Q: What surface of D-aminoacyl-tRNA deacylase does this minibinder cover?

Target: MIALIQRVTRASVTVEDEVTGKIGPGLLVLLGVEKEDDEQKANRLCERVLGYRIFSDADGKMNLNVQQAGGSVLVVSQFTLAADTERGMRPSFSGGAAPDRAQALYEYFVERCRQQAINTQTGRFAADMQVELVNDGPVTFWLQV

Starting design: RERYSFAELLLLLLSFDDPEEVRRFLEDNGGRFRDPDSGSEVIATYDEEDRSFRLDFRNPYYR

Backbone model:
Amino acid sequence: MIALIQRVTRASVTVEDEVTGKIGPGLLVLLGVEKEDDEQKANRLCERVLGYRIFSDADGKMNLNVQQAGGSVLVVSQFTLAADTERGMRPSFSGGAAPDRAQALYEYFVERCRQQAINTQTGRFAADMQVELVNDGPVTFWLQV
Amino acid sequence: RERYSFAELLLLLLSFDDPEEVRRFLEDNGGRFRDPDSGSEVIATYDEEDRSFRLDFRNPYYR
């Protein structure tokens, strides 16, 4: 399971001219669900994303995670993150999970974030999405379990 | 590796600090990143005044 995370001052998702989720300071999380993913991988990735120390403390050191910084998360499903990442192999089997399994694990991951008492906003699974963001840094990481 | 995936190109775009580097990268790539296998794409634009990205994700596979 893959999370491309970006520290933002703000971010939002719009679908068909309707805002589905909006955050201030926090993380934009682009989530890719892989074929071999399960709830245990979602739990581990959620722990890593929310525990990742990329927010500045009072001394200007990146010692805080998003929860300690009082930030929010915006979780957006992104199928293409889980596509075959090894160029030069024609995938007869994409690295991405089937749509219904991908949706179930995406929703599970979102619920795990909410159970950590963090403001969790979302896009709309499988929709055409307009994502707007302002980098805070930039601080951008690829997390994979 | 000499080749970058769609995901790697998106990671590069979101890692630039300088607005001029962002503009140059988008000009070189036409502001469009496409996965030929899924038909999924992102159209990226950048507002230098707001320092904001707009990423228009299109996902025809799940339509």
């Amino acid at each position: 399971m893959i999370a491309l995370i970006q520290r933002v001052t703000r971010a939002s998702v719009t679908v068909e001219d309707e805002v589905t989720g909006k955050i201030g300071p926090g993380l934009l999380v682009l989530l890719g669900v892989e074929k071999e993913d399960d709830e245990q991988k979602a739990n581990r990735l959620c722990e890593r994303v929310l525990g990742y120390r990329i927010f500045s403390d009072a001394d200007g050191k990146m010692n805080l995670n998003v929860q300690q910084a009082g930030g929010s998360v915006l979780v957006v499903s992104q199928f293409t993150l889980a596509a075959d990442t090894e160029r030069g192999m024609r995938p007869s089997f994409s690295g991405g999970a089937a749509p219904d399994r991908a949706q179930a694990l995406y929703e599970y991951f979102v619920e795990r974030c909410r159970q950590q008492a963090i403001n969790t906003q979302t896009g709309r699974f499988a929709a055409d999405m307009q994502v707007e963001l302002v980098n805070d840094g930039p601080v951008t990481f690829w997390l994979q379990v | 590796r000499e080749r970058y995936s769609f995901a790697e190109l998106l990671l590069l775009l979101l890692s630039f600090d300088d607005p001029e580097e962002v503009r140059r990268f988008l000009e070189d790539n036409g502001g469009r990143f496409r996965d030929p296998d899924s038909g999924s794409e992102v159209i990226a634009t950048y507002d230098e005044e707001d320092r904001s990205f707009r990423l228009d994700f299109r996902n025809p596979y799940y339509r």

A: It covers the edge of a beta sheet and a largely hydrophobic patch beside it. The binder's third strand pairs with the target's Met129, Val131 and Leu133 through backbone hydrogen bonds, while its first helix lies across the target's Leu4, Gln6, Thr80, Leu81, Thr140 and Trp142. All structures here are models, and all binding outcomes are predictions drawn from them, not measurements.

Q: What happens when the binder takes Leu11→Ser, Phe16→Glu and Asp17→Met?

A: The variant ranks lower than the starting design. Leu11, in the helix, rests against the target's Leu4 and Thr140, whereas serine only grazes Leu4. In the following loop, position 16 stays peripheral and Met17 loses the aspartate's contact with the target's Pro138. Reduced hydrophobic cover is a plausible cause, though no mutation is isolated.

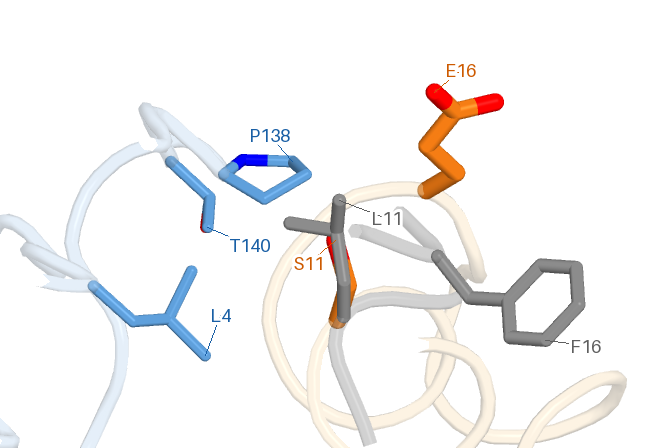
Leu11→Ser and Phe16→Glu near the target's Leu4, Pro138 and Thr140, with old side chains gray, new ones orange and target residues blue. In every panel, a dashed line is a polar contact in that particular model; the text counts only contacts that most of the models share.

Q: And Arg34→Val with Ser52→Val?

A: The ranking hardly moves, so neither is kept. Position 34, in the first strand, stays clear of the target. On the pairing strand, Val52 meets the target's Glu132 and Val134, which serine only brushes, and the binder's Arg54 trades a hydrogen bond to Gln130 for a salt bridge with Glu132. These contacts bring no evident net gain.

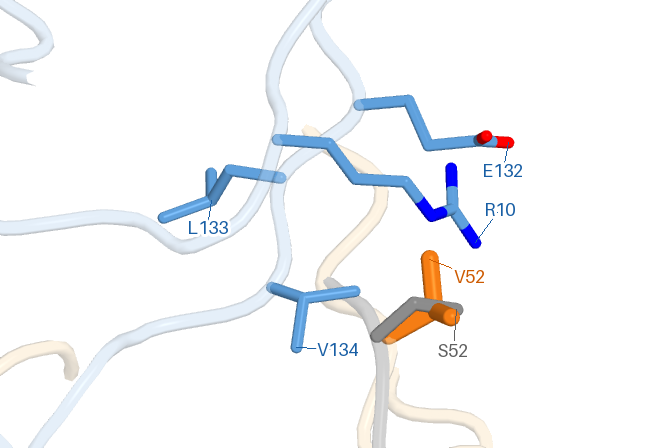
Ser52→Val beside the target's Arg10, Glu132, Leu133 and Val134.

Q: How about Phe57→Tyr, Arg58→Lys and Tyr62→Arg?

A: This also ranks about level, and the starting design stays. Tyr57 keeps the backbone bond to the target's Met129 but loses the ring's contacts with Gln78 and Val131. In the final loop, Lys58 and Arg62 form salt bridges with the target's Asp128, while Tyr62's contacts with Phe79, Pro99 and Ala126 go. Charge pairing may offset lost aromatic packing.

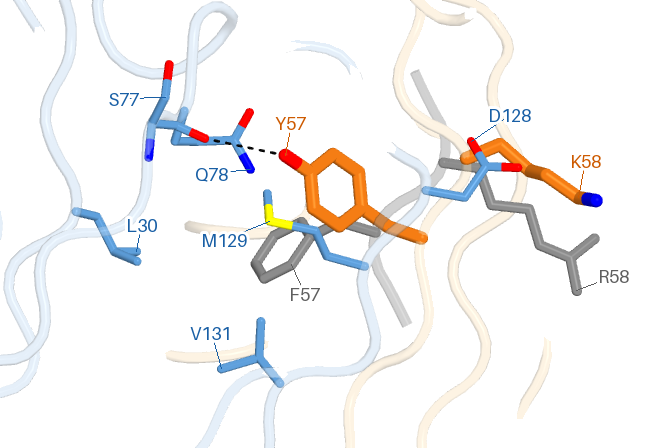
Phe57→Tyr and Arg58→Lys with the target's Gln78, Asp128, Met129 and Val131.

Q: What do Ala7→Ser and Arg54→Gln do?

A: They rank far lower. Ala7, in the helix, sits against the target's Leu81 and Trp142; serine hydrogen-bonds to Asp84 instead. Gln54 loses the arginine's bond to the target's Gln130 and removes a positive charge near Glu132. Either change could be responsible.

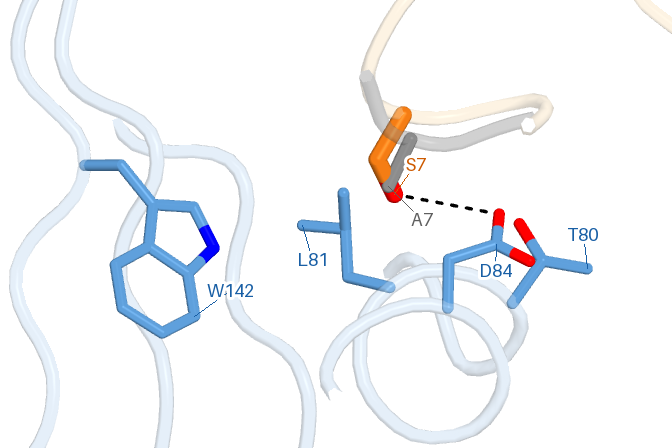
Ala7→Ser among the target's Thr80, Leu81, Asp84 and Trp142.

Q: What about Leu14→Ile, Phe53→Arg and Phe57→Leu?

A: The ranking falls steeply, and no reliable placement on the target is predicted, so only the old contacts can guide us. Leu14 lies against the target's Gln6, Phe53 against Leu133, and Phe57 against Gln78 and Val131. Branching near the helix backbone, adding charge beside a leucine and removing a ring could each disturb this fit.

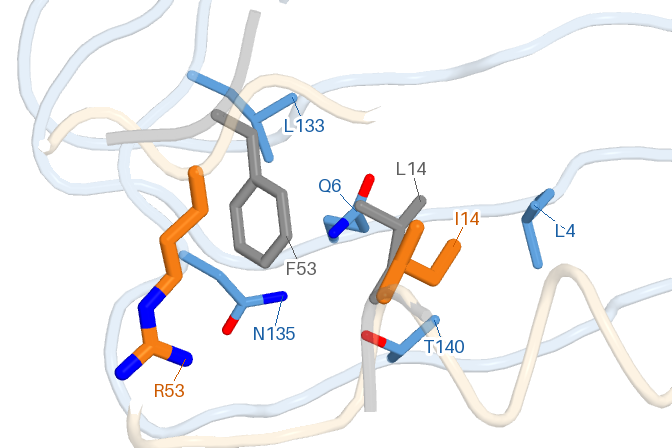
Leu14→Ile and Phe53→Arg near the target's Leu4, Gln6, Leu133, Asn135 and Thr140.

Q: Suppose the pairing strand takes Ser52→Leu and Phe53→Trp?

A: That variant ranks far lower, and its position on the target is uncertain. Both side chains grow where Phe53 bonds to the backbone of the target's Leu133. The extra bulk may keep the strands from meeting.

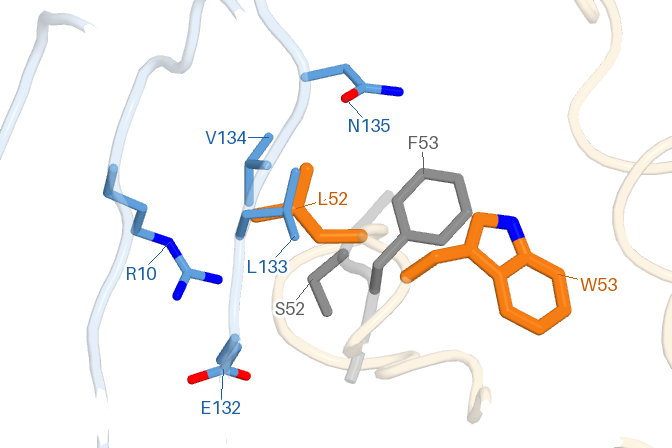
Phe53→Trp and Ser52→Leu, laid onto the earlier design's pose, beside the target's Glu132, Leu133 and Val134.

Q: And Ala7→Gly, Leu55→Asn and Asp56→Glu?

A: Much lower, with no dependable model of the complex. Leu55 pairs with the target's Val131 and touches Leu133, a greasy setting that probably suits asparagine poorly. Glycine may also loosen the helix. Asp56 only skims the target's Met129 and Gln130, so its part is unclear.

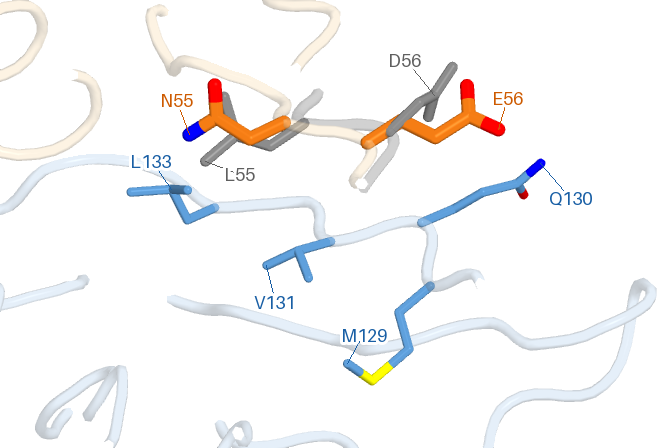
Leu55→Asn and Asp56→Glu, laid onto the earlier design's pose, along the target's Met129, Gln130, Val131 and Leu133.

Q: What comes of Phe6→Ile, Arg34→Val and Ser52→Val?

A: This ranks higher and becomes the best design so far, carrying all three forward. Val52 touches the target's Glu132, and the binder's Arg54 again switches to a salt bridge there. Since the two valines alone change little, Phe6→Ile makes the difference in this setting. Both phenylalanine and isoleucine contact the target's Thr80, and the binder's Ser40 now reaches Phe79. Perhaps the smaller side chain lets the helix settle better.

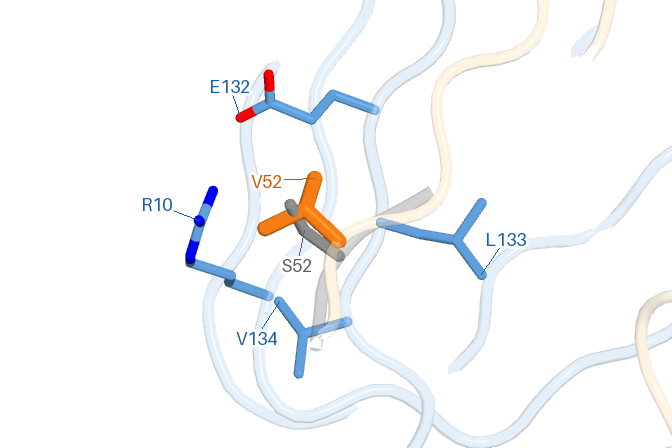
Ser52→Val against the target's Arg10, Glu132, Leu133 and Val134.

Q: From there, what about Ala7→Val, Leu55→Val and Asn59→Phe?

A: They rank far below the best design so far, and the binding arrangement is unresolved. Valine might crowd the target's Leu81 and Trp142 at position 7 and fall short of Leu133 at 55. Asn59, a loop residue touching the target's Phe79 and bonding to Asp128 through its backbone, may leave little room for a ring.

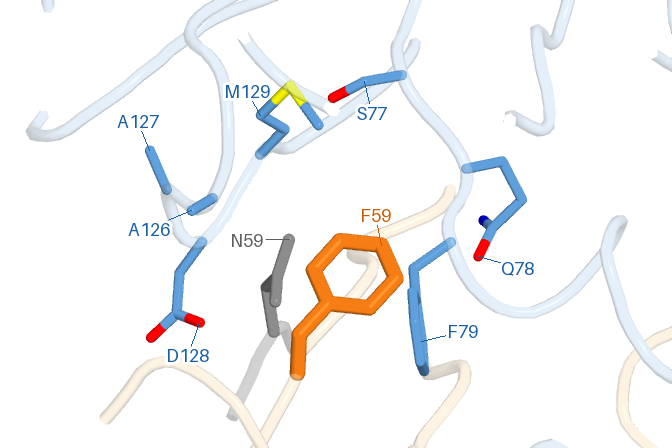
Asn59→Phe near the target's Gln78, Phe79, Ala126 and Asp128.

Q: How do Phe57→Tyr, Arg58→Glu and Tyr61→Phe fare?

A: Far lower, without a trustworthy docking. Glu58 replaces an arginine next to the target's Asp128, so charge repulsion is a reasonable suspect, especially as Tyr57 appears in an earlier variant that holds level. Phe61 also drops a hydroxyl from a ring touching the target's Phe79 and Pro99, and the effects cannot be separated.

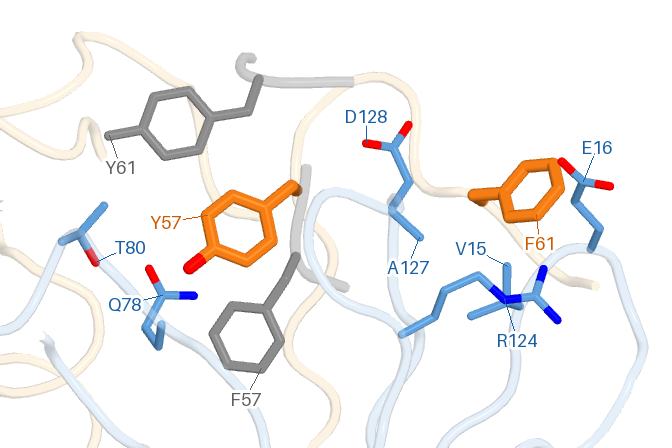
Phe57→Tyr and Tyr61→Phe, laid onto the earlier design's pose, with the target's Gln78, Thr80, Ala127 and Asp128.

Q: And Ser15→Gly with Arg58→Ala?

A: This pair ranks far lower too. Ala58 scarcely reaches the target's Asp128, which arginine contacts, again suggesting that a long, positive side chain belongs there. Ser15 only brushes the target's Pro138 and Thr140, but glycine could weaken the end of the helix.

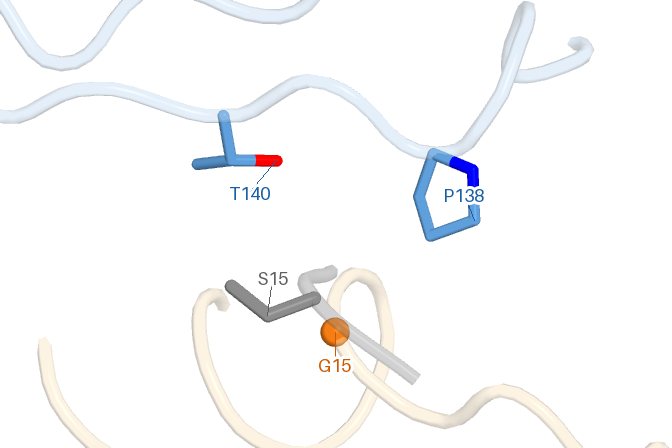
Ser15→Gly near the target's Pro138 and Thr140.

Q: What follows from Ile6→Leu and Ala7→Ser?

A: The ranking is essentially unchanged, and neither is adopted. Leu6 still meets the target's Thr80. Ser7 gives up Leu81 but keeps Trp142 and hydrogen-bonds to Asp84 and the backbone of Thr80. Serine's tolerance here points toward Arg54→Gln in the earlier steep drop, although the backgrounds differ.

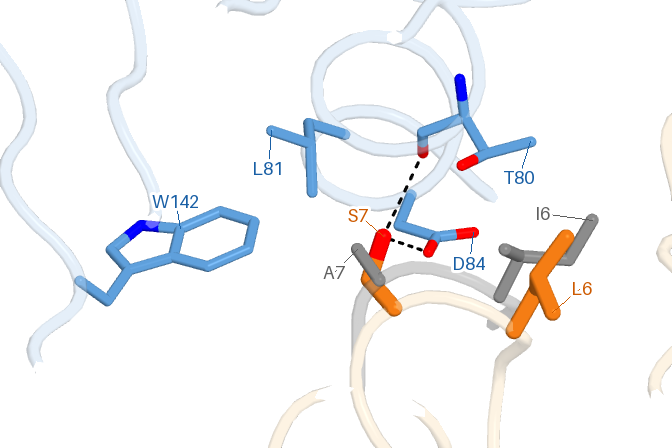
Ala7→Ser and Ile6→Leu beside the target's Thr80, Leu81, Asp84 and Trp142.

Q: What about Leu14→Met, Arg51→Tyr and Val52→Glu?

A: The variant drops far lower, and the prediction cannot place it with confidence. Glu52 would put a negative charge against the target's Glu132, and flexible methionine may fit Gln6 less snugly than leucine. Arg51, on the pairing strand, has only faint contacts that reveal little.

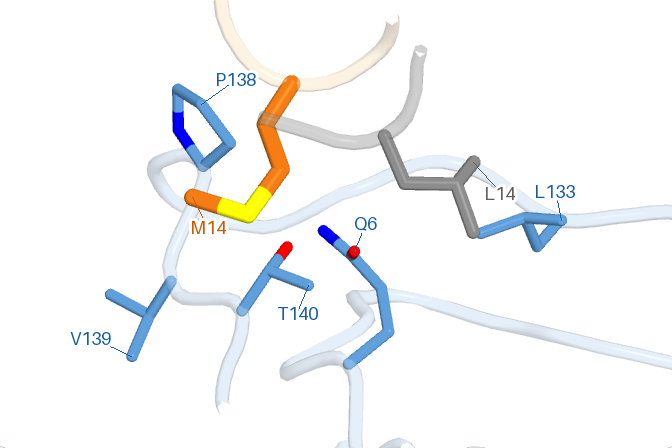
Leu14→Met, laid onto the earlier design's pose, near the target's Gln6, Leu133, Pro138 and Thr140.

Q: And Ser5→Thr with Pro36→Glu?

A: They rank higher, and both are kept in the new best design so far. These loop residues are peripheral: Thr5 grazes the target's Asp84 and Arg87 in place of Thr85, and Glu36 comes just within reach of Arg87, where an opposite charge may help. The binder's Ile6 gains the target's Gln78 and Leu81, and its Leu10 gains Leu4, while a few other contacts fade, including Ala7's with Leu81. The benefit may be indirect, and neither mutation can claim it alone.

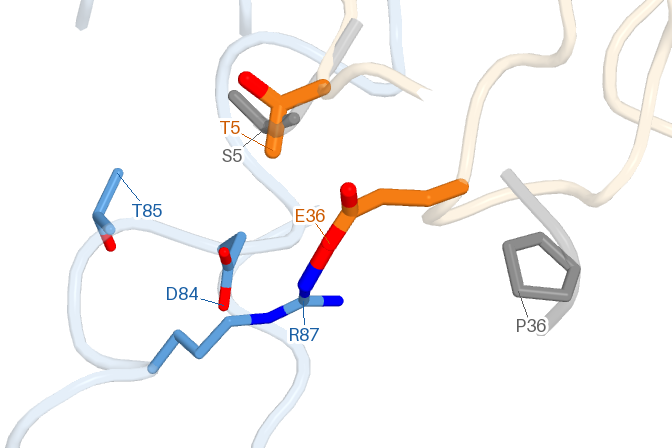
Ser5→Thr and Pro36→Glu near the target's Asp84, Thr85 and Arg87.

Q: What happens with Ser15→Thr, Arg51→Gly and Asp56→Asn?

A: The result ranks far lower. Thr15 makes firmer contact with the target's Thr140, but Asn56 loses the aspartate's hydrogen bond to Gln130, and the binder's Leu14 loses its backbone bond to Asn135. Gly51 remains marginal to the interface, yet may destabilize the pairing strand.

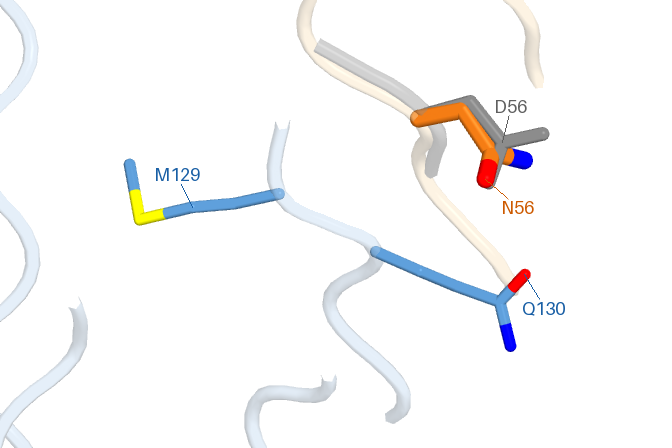
Asp56→Asn beside the target's Met129 and Gln130.

Q: And Ser15→Thr with Phe53→Leu?

A: This ranks lower, so it is set aside. Leu53 keeps the backbone pairing and side-chain contact with the target's Leu133 but misses Asn135, which the ring reaches. The binder's Ile6 and Leu10 lose their recently gained contacts, though others appear along the helix. Thr15 again touches the target's Thr140 and, being in both declining variants, may share the blame.

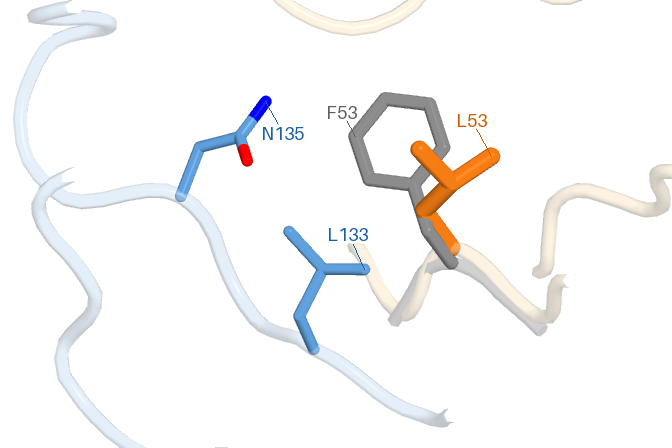
Phe53→Leu beside the target's Leu133 and Asn135.

Q: Which design is best overall?

A: The one carrying Ser5→Thr, Phe6→Ile, Arg34→Val, Pro36→Glu and Ser52→Val. It ranks far higher than the start, and its interface is predicted with confidence.

Final design: RERYTIAELLLLLLSFDDPEEVRRFLEDNGGRFVDEDSGSEVIATYDEEDRVFRLDFRNPYYR

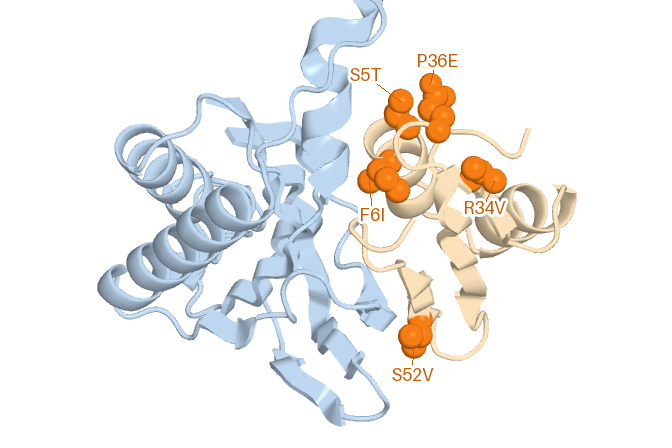
The whole final complex, with the target pale blue, the binder pale orange and side chains that differ from the start as orange spheres.

Q: What does this target want from a binder?

A: The predictions favor a strand whose positions 53, 55 and 57 pair with the target's Leu133, Val131 and Met129, carrying phenylalanine, leucine and an aromatic ring respectively. Between and beyond these, they favor side chains that complement the target's polar residues: Arg54 for Glu132, Asp56 for Gln130, and arginine or lysine at 58 for Asp128. Valine or serine suffices at 52.

In the binder's helix, they favor isoleucine or possibly leucine at 6 against the target's Thr80, a small alanine or serine at 7 by Trp142, and leucines at 10, 11 and 14 over Leu4 and Gln6. In the final loop, the binder's Asn59 and Tyr61 cover the area around the target's Ala126.

They disfavor acidic side chains facing the target's Asp128 or Glu132, extra bulk at binder positions 52 and 53, polar replacements for the hydrophobic anchors, and glycine in the helix or pairing strand. Most of these cautions come from combined mutations, so each remains an inference.